The starting design is a 93-residue minibinder that lies against a mostly helical patch of its target, a peptidase M60 domain-containing protein from Clupeocephala.

Target sequence: MWVALETYMQLQEQFGWDAFKKVFAAYHTMQNVPNDNKGKMNLYAETFSLAVNRNLAPFFKAWGWPIEPATEEKLSNMSVWSDHPMAQYD

Starting binder: SLRRRIFRREMEELKRIVRESGISEATKKDFLDRLDSIIRRVAKTSDKNFKAKVRQLLLQFLLAMQDAILQNKDSVDLDDELFAQIFKIYSNA

Modelled complex:
Amino acid sequence: MWVALETYMQLQEQFGWDAFKKVFAAYHTMQNVPNDNKGKMNLYAETFSLAVNRNLAPFFKAWGWPIEPATEEKLSNMSVWSDHPMAQYD
Amino acid sequence: SLRRRIFRREMEELKRIVRESGISEATKKDFLDRLDSIIRRVAKTSDKNFKAKVRQLLLQFLLAMQDAILQNKDSVDLDDELFAQIFKIYSNA
């Protein structure tokens, strides 16, 4: 699976390493996780968003991640990260 | 240079933490091989690009940890010491 490392660098710069720790802790407890790239990307977007209590779907979509409507619905009650680093390009 | 000697020492400490962790032996071997590759690649990187290369390769390592947790949860146990050492290397680069 190829992902843009700059995506993760931007997340680390904004949210710090504590966010990454929370995602790893959440992953450790999960069962029946996806094994395909699209499923993994949707799970990561959801899990990171919950860890930071912000809707990051627009950020991941700006990076070209295939975020599904079901994932967007799960994140819809959190404040959107609207001023993310990629917003200036679109 | 001093920062390269510090980097190497901190990477050896990270390898020690992996070796002493409770993760599976197969996962230890994979992680140690990846850390050795990082050491070699940074040694080949110019001083100008050192910080960017270290940060890129450490984030790649975090991706490998993420994938290992998702694929084989019994083989990965999240330890504050492991994260603290990764954060230290990233911050010091």

The binder's third helix runs along target residues L5, Y8, W17, F24 and Y27 and forms a salt bridge with the target's K40. The following loop meets the target at H28 and M30, and the fourth helix comes back across F24 and W17. All structures here are computed, so every effect on binding is a prediction rather than a measurement. Mutations are always in the binder, and each mutant is built on the current lead, initially the starting design.

## Mutant 1: Q60M/D67L

On helix 3, Q60 rests against the target's L5, while D67 makes the salt bridge to K40. With Q60M/D67L introduced, predicted affinity falls. The mutant has no reliable placement on the target, so its contacts are unknown. Losing the charge pair is a plausible cause, though the two mutations cannot be separated here.

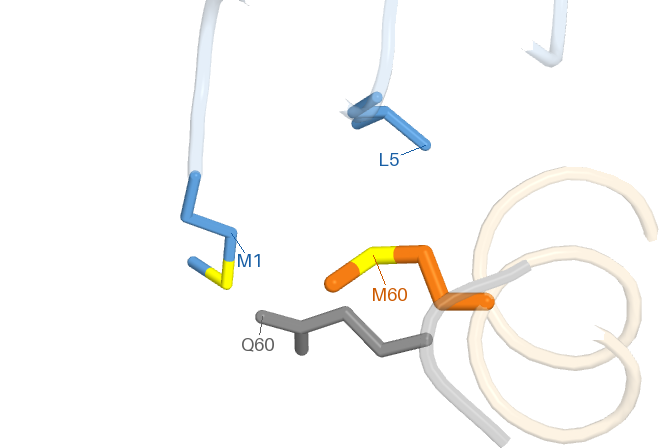
Q60M near target M1 and L5, with the old side chain in gray, the new one in orange and target residues in blue. Here and below, any dashes link polar atoms that lie close in one sampled model; the text follows the consensus of the predictions, so the two can differ.

## Mutant 2: L70V

L70, on helix 3, nestles among the target's Y27, V33 and L43. In the L70V mutant, modeled binding is weaker than in the current lead. No dependable bound arrangement emerges. Valine is shorter and less comfortable in a helix, so it may fail to reach into this hydrophobic cluster.

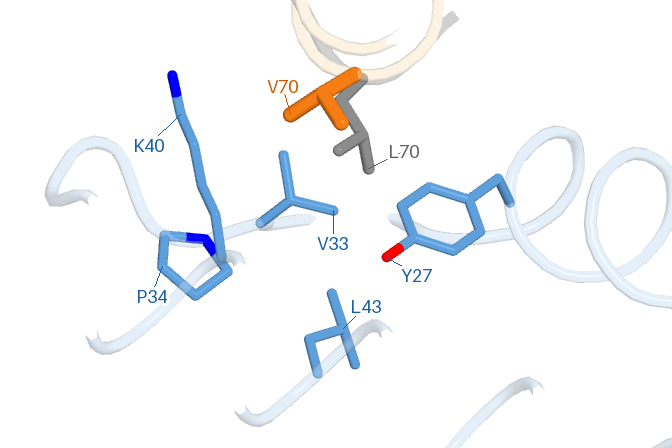
L70V with target Y27, V33, P34, K40 and L43.

## Mutant 3: D67Y

This time D67, the partner of the target's K40, changes alone. D67Y yields a binder expected to grip less firmly than the current lead. Its position on the target is uncertain. Tyrosine is bulky and neutral, and probably cannot replace the attraction between aspartate and lysine.

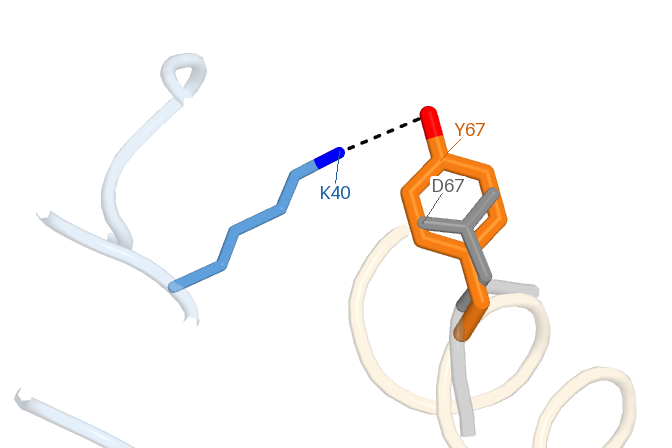
D67Y beside target K40.

## Mutant 4: F83Q

F83, on helix 4, leans on the target's K21 and F24. With F83Q in place, predicted affinity holds about steady, and the mutation is not kept. Glutamine still touches F24 but gives up K21. The aromatic ring apparently adds little that a polar side chain cannot supply here.

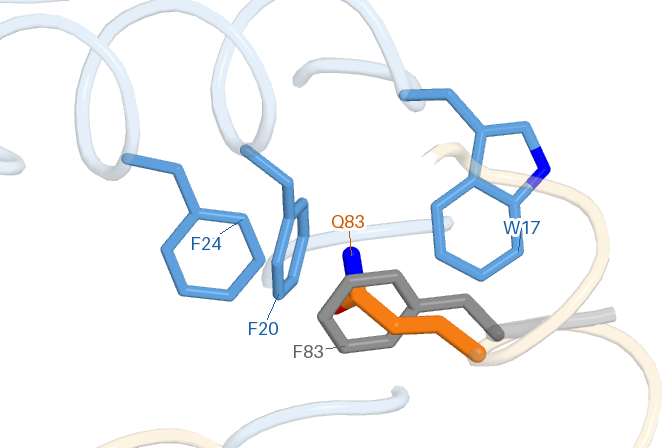
F83Q near target W17, F20 and F24, with the old binder laid onto the new pose.

## Mutant 5: K73I

In the loop after helix 3, K73 lies against the target's H28 and M30 and hydrogen-bonds to the M30 backbone. In the K73I mutant, computed binding is weaker than in the current lead. The complex is too uncertain to inspect, but isoleucine's side chain cannot donate a hydrogen bond, which may account for the loss.

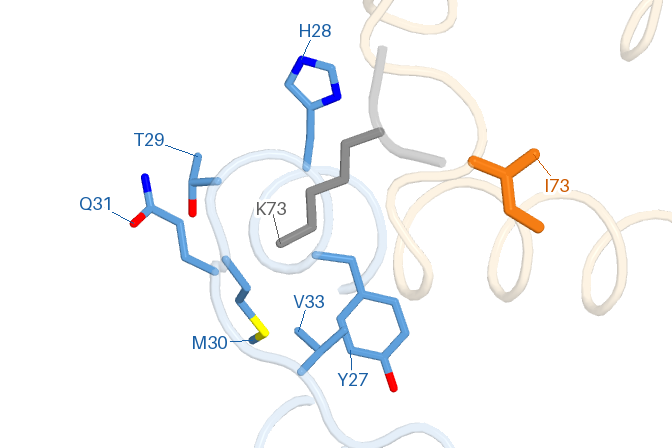
K73I laid onto the earlier design's pose, near target residues including H28 and M30.

## Mutant 6: Q56V

Q56, on helix 3, contacts the target's L5. Q56V gives a binder predicted to hold on about as firmly as the current lead, which stays. Valine only grazes the target's W2, and the binder shifts: its L59 trades target Y8, M9 and W17 for A4 and L5, while its L62 picks up Y8. These gains and losses may cancel.

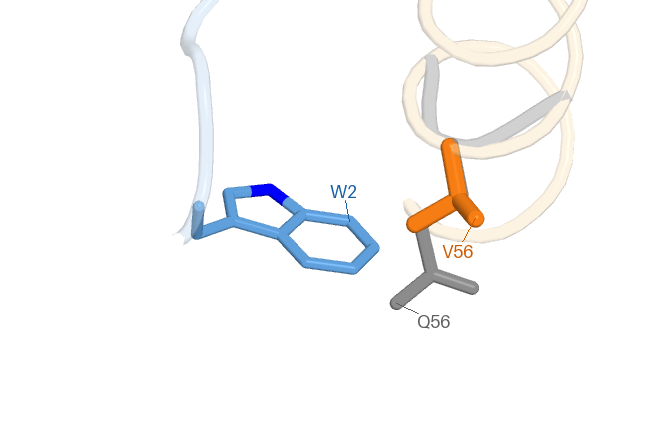
Q56V near target W2, with the old binder laid onto the new pose.

## Mutant 7: D67Q

Here glutamine replaces the aspartate that pairs with the target's K40. With D67Q introduced, modeled affinity drops. The binder finds no convincing placement. Glutamine is polar but uncharged, so this result, alongside the tyrosine and leucine mutants, suggests that the negative charge itself matters.

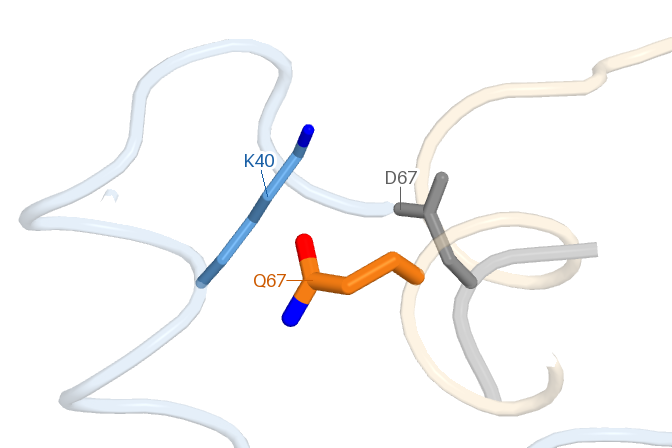
D67Q beside target K40.

## Mutant 8: L62P/F83R

L62 sits within helix 3 against the target's W17 and F24, and F83 meets K21 and F24. In the double mutant, predicted binding is weaker than in the current lead. There is no trustworthy structure of the complex. Proline may disrupt the helix, and arginine may be repelled by the target's K21; either could be responsible.

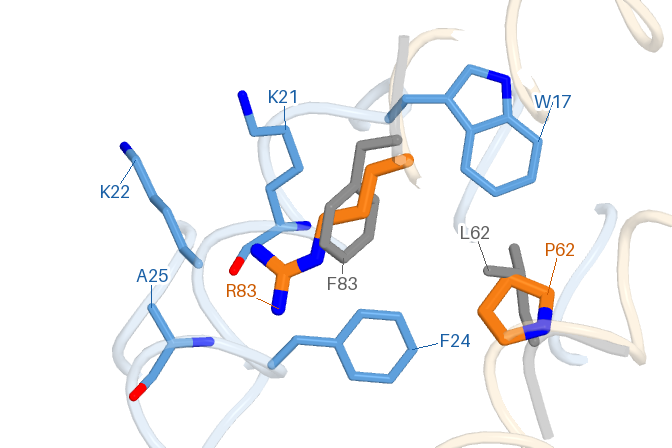
L62P/F83R laid onto the earlier design's pose, near target residues including W17, K21 and F24.

## Mutant 9: Q56Y

Q56, which rests on the target's L5, now becomes aromatic. Q56Y yields a computed grip about equal to the current lead's and is not carried forward. Tyrosine only brushes L5, while binder M65 loses target F24 and binder Y90 loses target Q12. As with valine, the original glutamine contact seems dispensable.

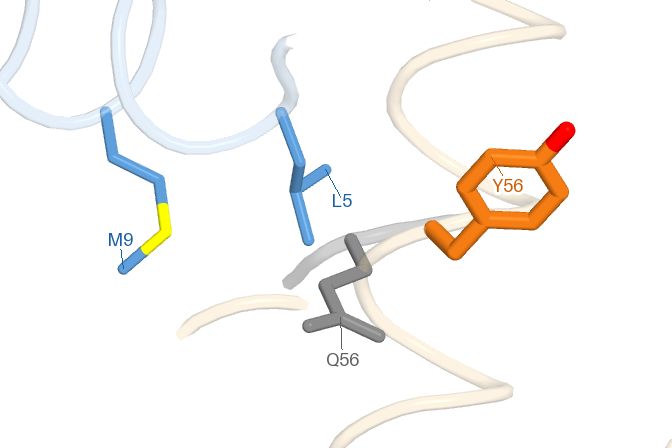
Q56Y with target L5 and M9.

## Mutant 10: K73F/Y90M

K73 holds the loop against the target's H28 and M30, while Y90 on helix 4 touches Q12 and W17. With both mutations introduced, predicted affinity declines. How this mutant would sit is unclear. Phenylalanine cannot make lysine's hydrogen bond to the target backbone, though losing the tyrosine ring could also contribute.

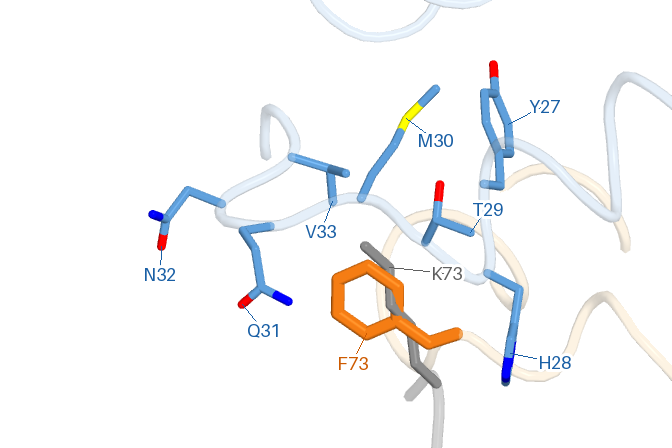
K73F beside the target stretch from Y27 to V33.

## Mutant 11: Q66L/K73G

Q66, on helix 3, lies among the target's F24, Y27 and Y44, and K73 reaches H28 and M30. In this mutant, binding is expected to be weaker than in the current lead. No reliable contacts can be read. Glycine removes the lysine side chain and may loosen the loop, but leucine's share of the effect is unknown.

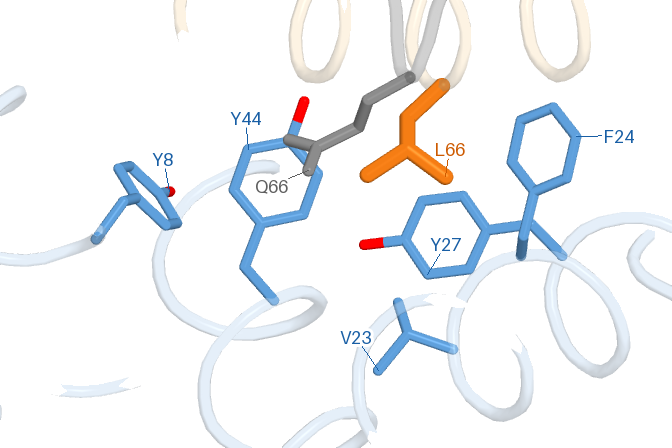
Q66L among target Y8, V23, F24, Y27 and Y44.

## Mutant 12: Q56D/F87L

Q56 touches the target's L5, and F87 on helix 4 lies against its W17. Q56D/F87L produces a binder predicted to grip less firmly than the current lead. Its placement remains unresolved. Position 56 tolerates two neutral replacements, which casts suspicion on the loss of the F87 ring, but a new charge near L5 might be costly too.

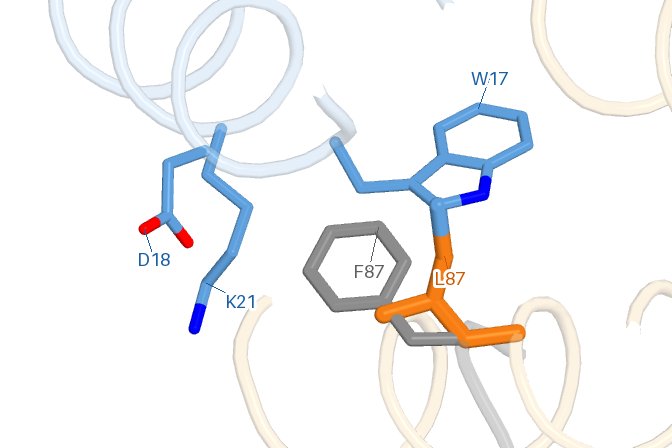
F87L near target W17, D18 and K21.

## Mutant 13: Q66S/L70F

Both residues touch the target's Y27, with Q66 also meeting F24 and Y44, and L70 meeting V33 and L43. With Q66S/L70F introduced, computed affinity falls. No well-defined complex results. Serine could leave a gap among the aromatic rings, and phenylalanine could crowd a site that accommodates leucine.

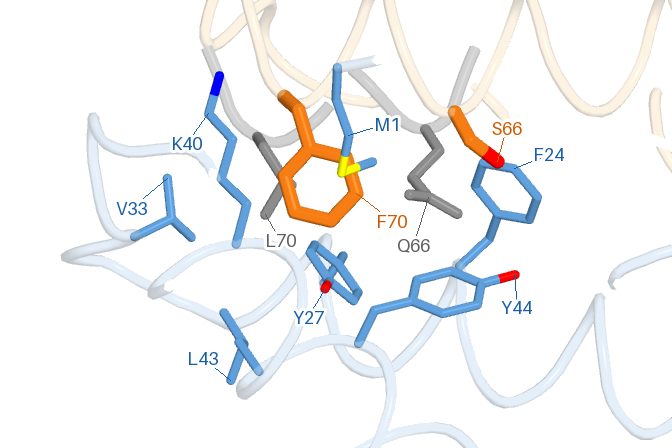
Q66S/L70F with target residues including F24, Y27, V33, L43 and Y44.

## Mutant 14: D80V/F83L

On helix 4, D80 has no consistent contact with the target, while F83 touches its K21 and F24. In the D80V/F83L mutant, predicted binding is far stronger than in the current lead. It becomes the new lead, and both mutations carry forward.

V80 now presses against the target's W17, K21 and F24, and L83 against W17, F20 and F24. The binder shifts, moving its L59 from target Y8, M9 and W17 to V3, A4 and L5. Two aliphatic side chains probably cover this aromatic patch better than a charged group and a rigid ring, although neither mutation is tested alone.

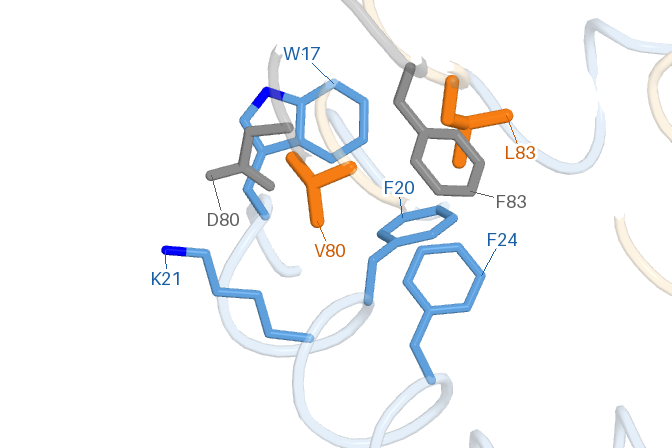
D80V/F83L with target W17, F20, K21 and F24, the old binder laid onto the new pose.

## Mutant 15: S75D/A84L

In the new lead, loop residue S75 skims the target's H28, and A84 on helix 4 sits against its W17. S75D/A84L yields a binder modeled to grip far less firmly than the current lead. It has no credible placement. Leucine may be too large for the space beside W17, though the added charge in the loop cannot be ruled out.

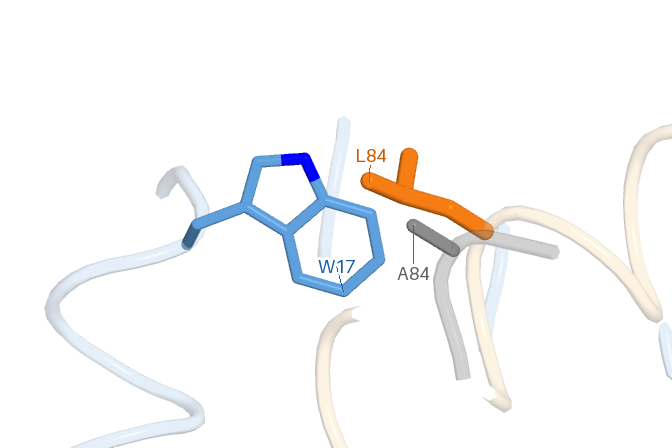
A84L beside target W17.

## Mutant 16: N72S

Loop residue N72 hydrogen-bonds through its backbone to the target's H28. With N72S introduced, predicted affinity is about unchanged, so the current lead stays. Serine keeps the bond, as one might expect when the side chain takes no part in it. A salt bridge also appears between binder D77 and target K21, without evident benefit.

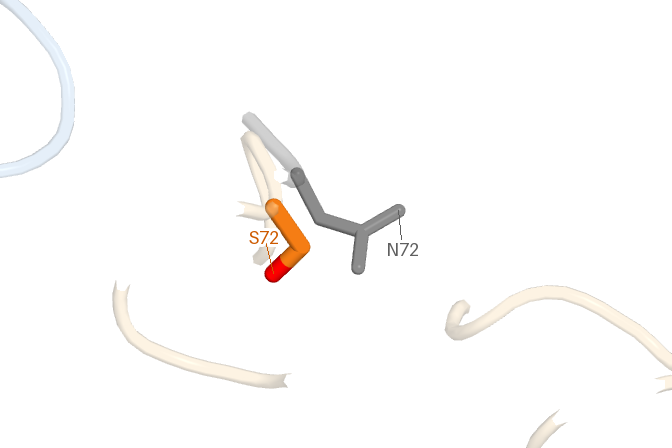
N72S, with no target residue close enough to be drawn.

## Mutant 17: L59M

In the current lead, L59 on helix 3 contacts the target's V3, A4 and L5. In the L59M mutant, computed binding is weaker. Methionine keeps A4 and L5 but swaps V3 for W2, and binder L83 loses target F24. The longer, more flexible side chain may seat the binder less well, with effects reaching helix 4.

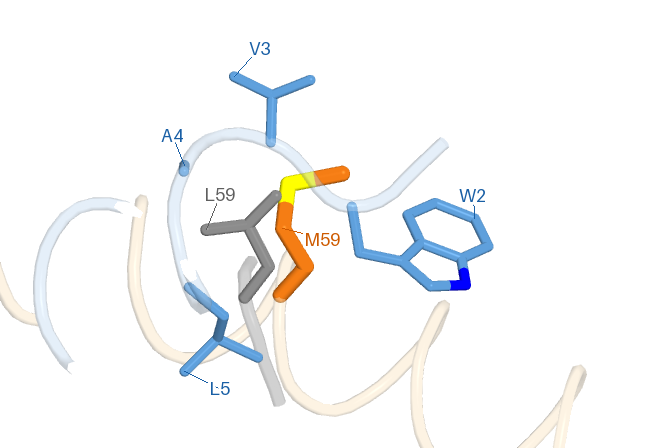
L59M with target W2, V3, A4 and L5.

## Mutant 18: R55G

R55, on helix 3, makes only glancing contact with the target's L5. R55G yields a binder predicted to grip far more firmly than the current lead, and the mutation is kept.

Glycine hardly touches L5 either, and the differences lie elsewhere. Binder M65, I69 and L70 gain contacts with target F24, H28 and L43, respectively. Meanwhile, binder D74 loses a backbone hydrogen bond to H28, and binder V76 leaves K21 and F24. Removing a long, charged side chain may let helix 3 settle better, but the contacts do not clearly explain so large a gain.

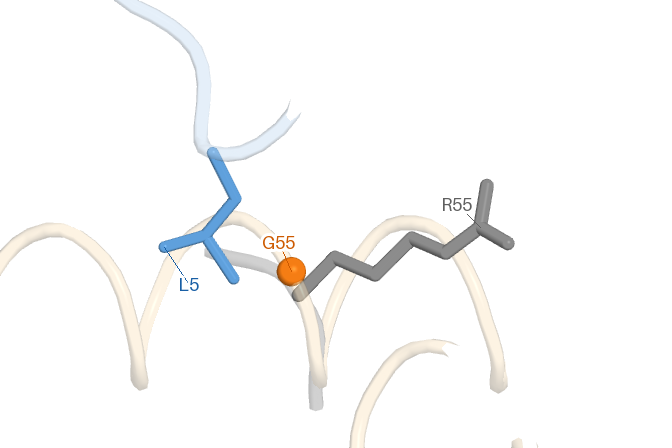
R55G near target L5.

## What this target wants

The best design in the series is R55G/D80V/F83L, which is predicted to bind far better than the start and has a confidently modeled interface.

Final binder: SLRRRIFRREMEELKRIVRESGISEATKKDFLDRLDSIIRRVAKTSDKNFKAKVGQLLLQFLLAMQDAILQNKDSVDLDVELLAQIFKIYSNA

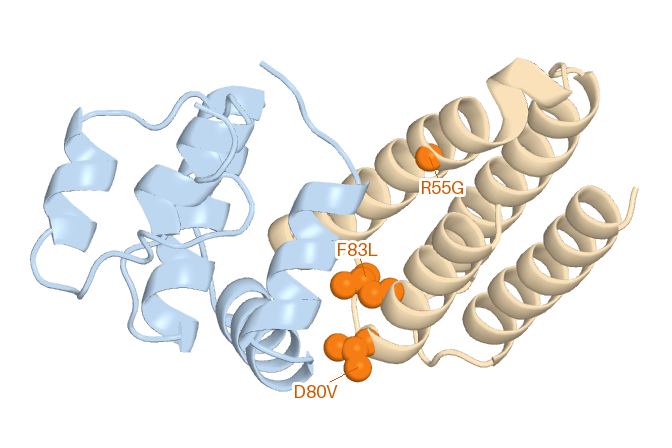
The whole final complex, with the target in pale blue, the binder in pale orange and the side chains that differ from the start as orange spheres.

The predictions favor a binder that covers the target's W17, F20 and F24 with compact hydrophobic side chains. On helix 4, that means valine at 80 together with leucine at 83, next to a small alanine at 84. Farther along, binder F87 spans target Y8, M9, Q12 and W17, binder I86 meets L5, and binder Y90 hydrogen-bonds to E6.

On helix 3, the predictions prefer leucine to methionine at 59, leucine at 70 for the target's Y27, V33 and L43, and a negative charge at 67 opposite its K40. Binder M65 and I69 add cover for the target's F24. Lysine is favored at 73, at least in the starting arrangement. Glycine does much better than arginine at 55, though glycine usually destabilizes helices and the lesson may not transfer. Positions 56 and 72 look more forgiving.

The clearest changes to avoid are neutralizing D67, shortening L70, and making the K73I or L59M substitutions. Proline within helix 3, extra bulk at 84 and replacements for Q66 or F87 also accompany weaker predicted binding, but each appears only in double mutants, so those warnings are less certain.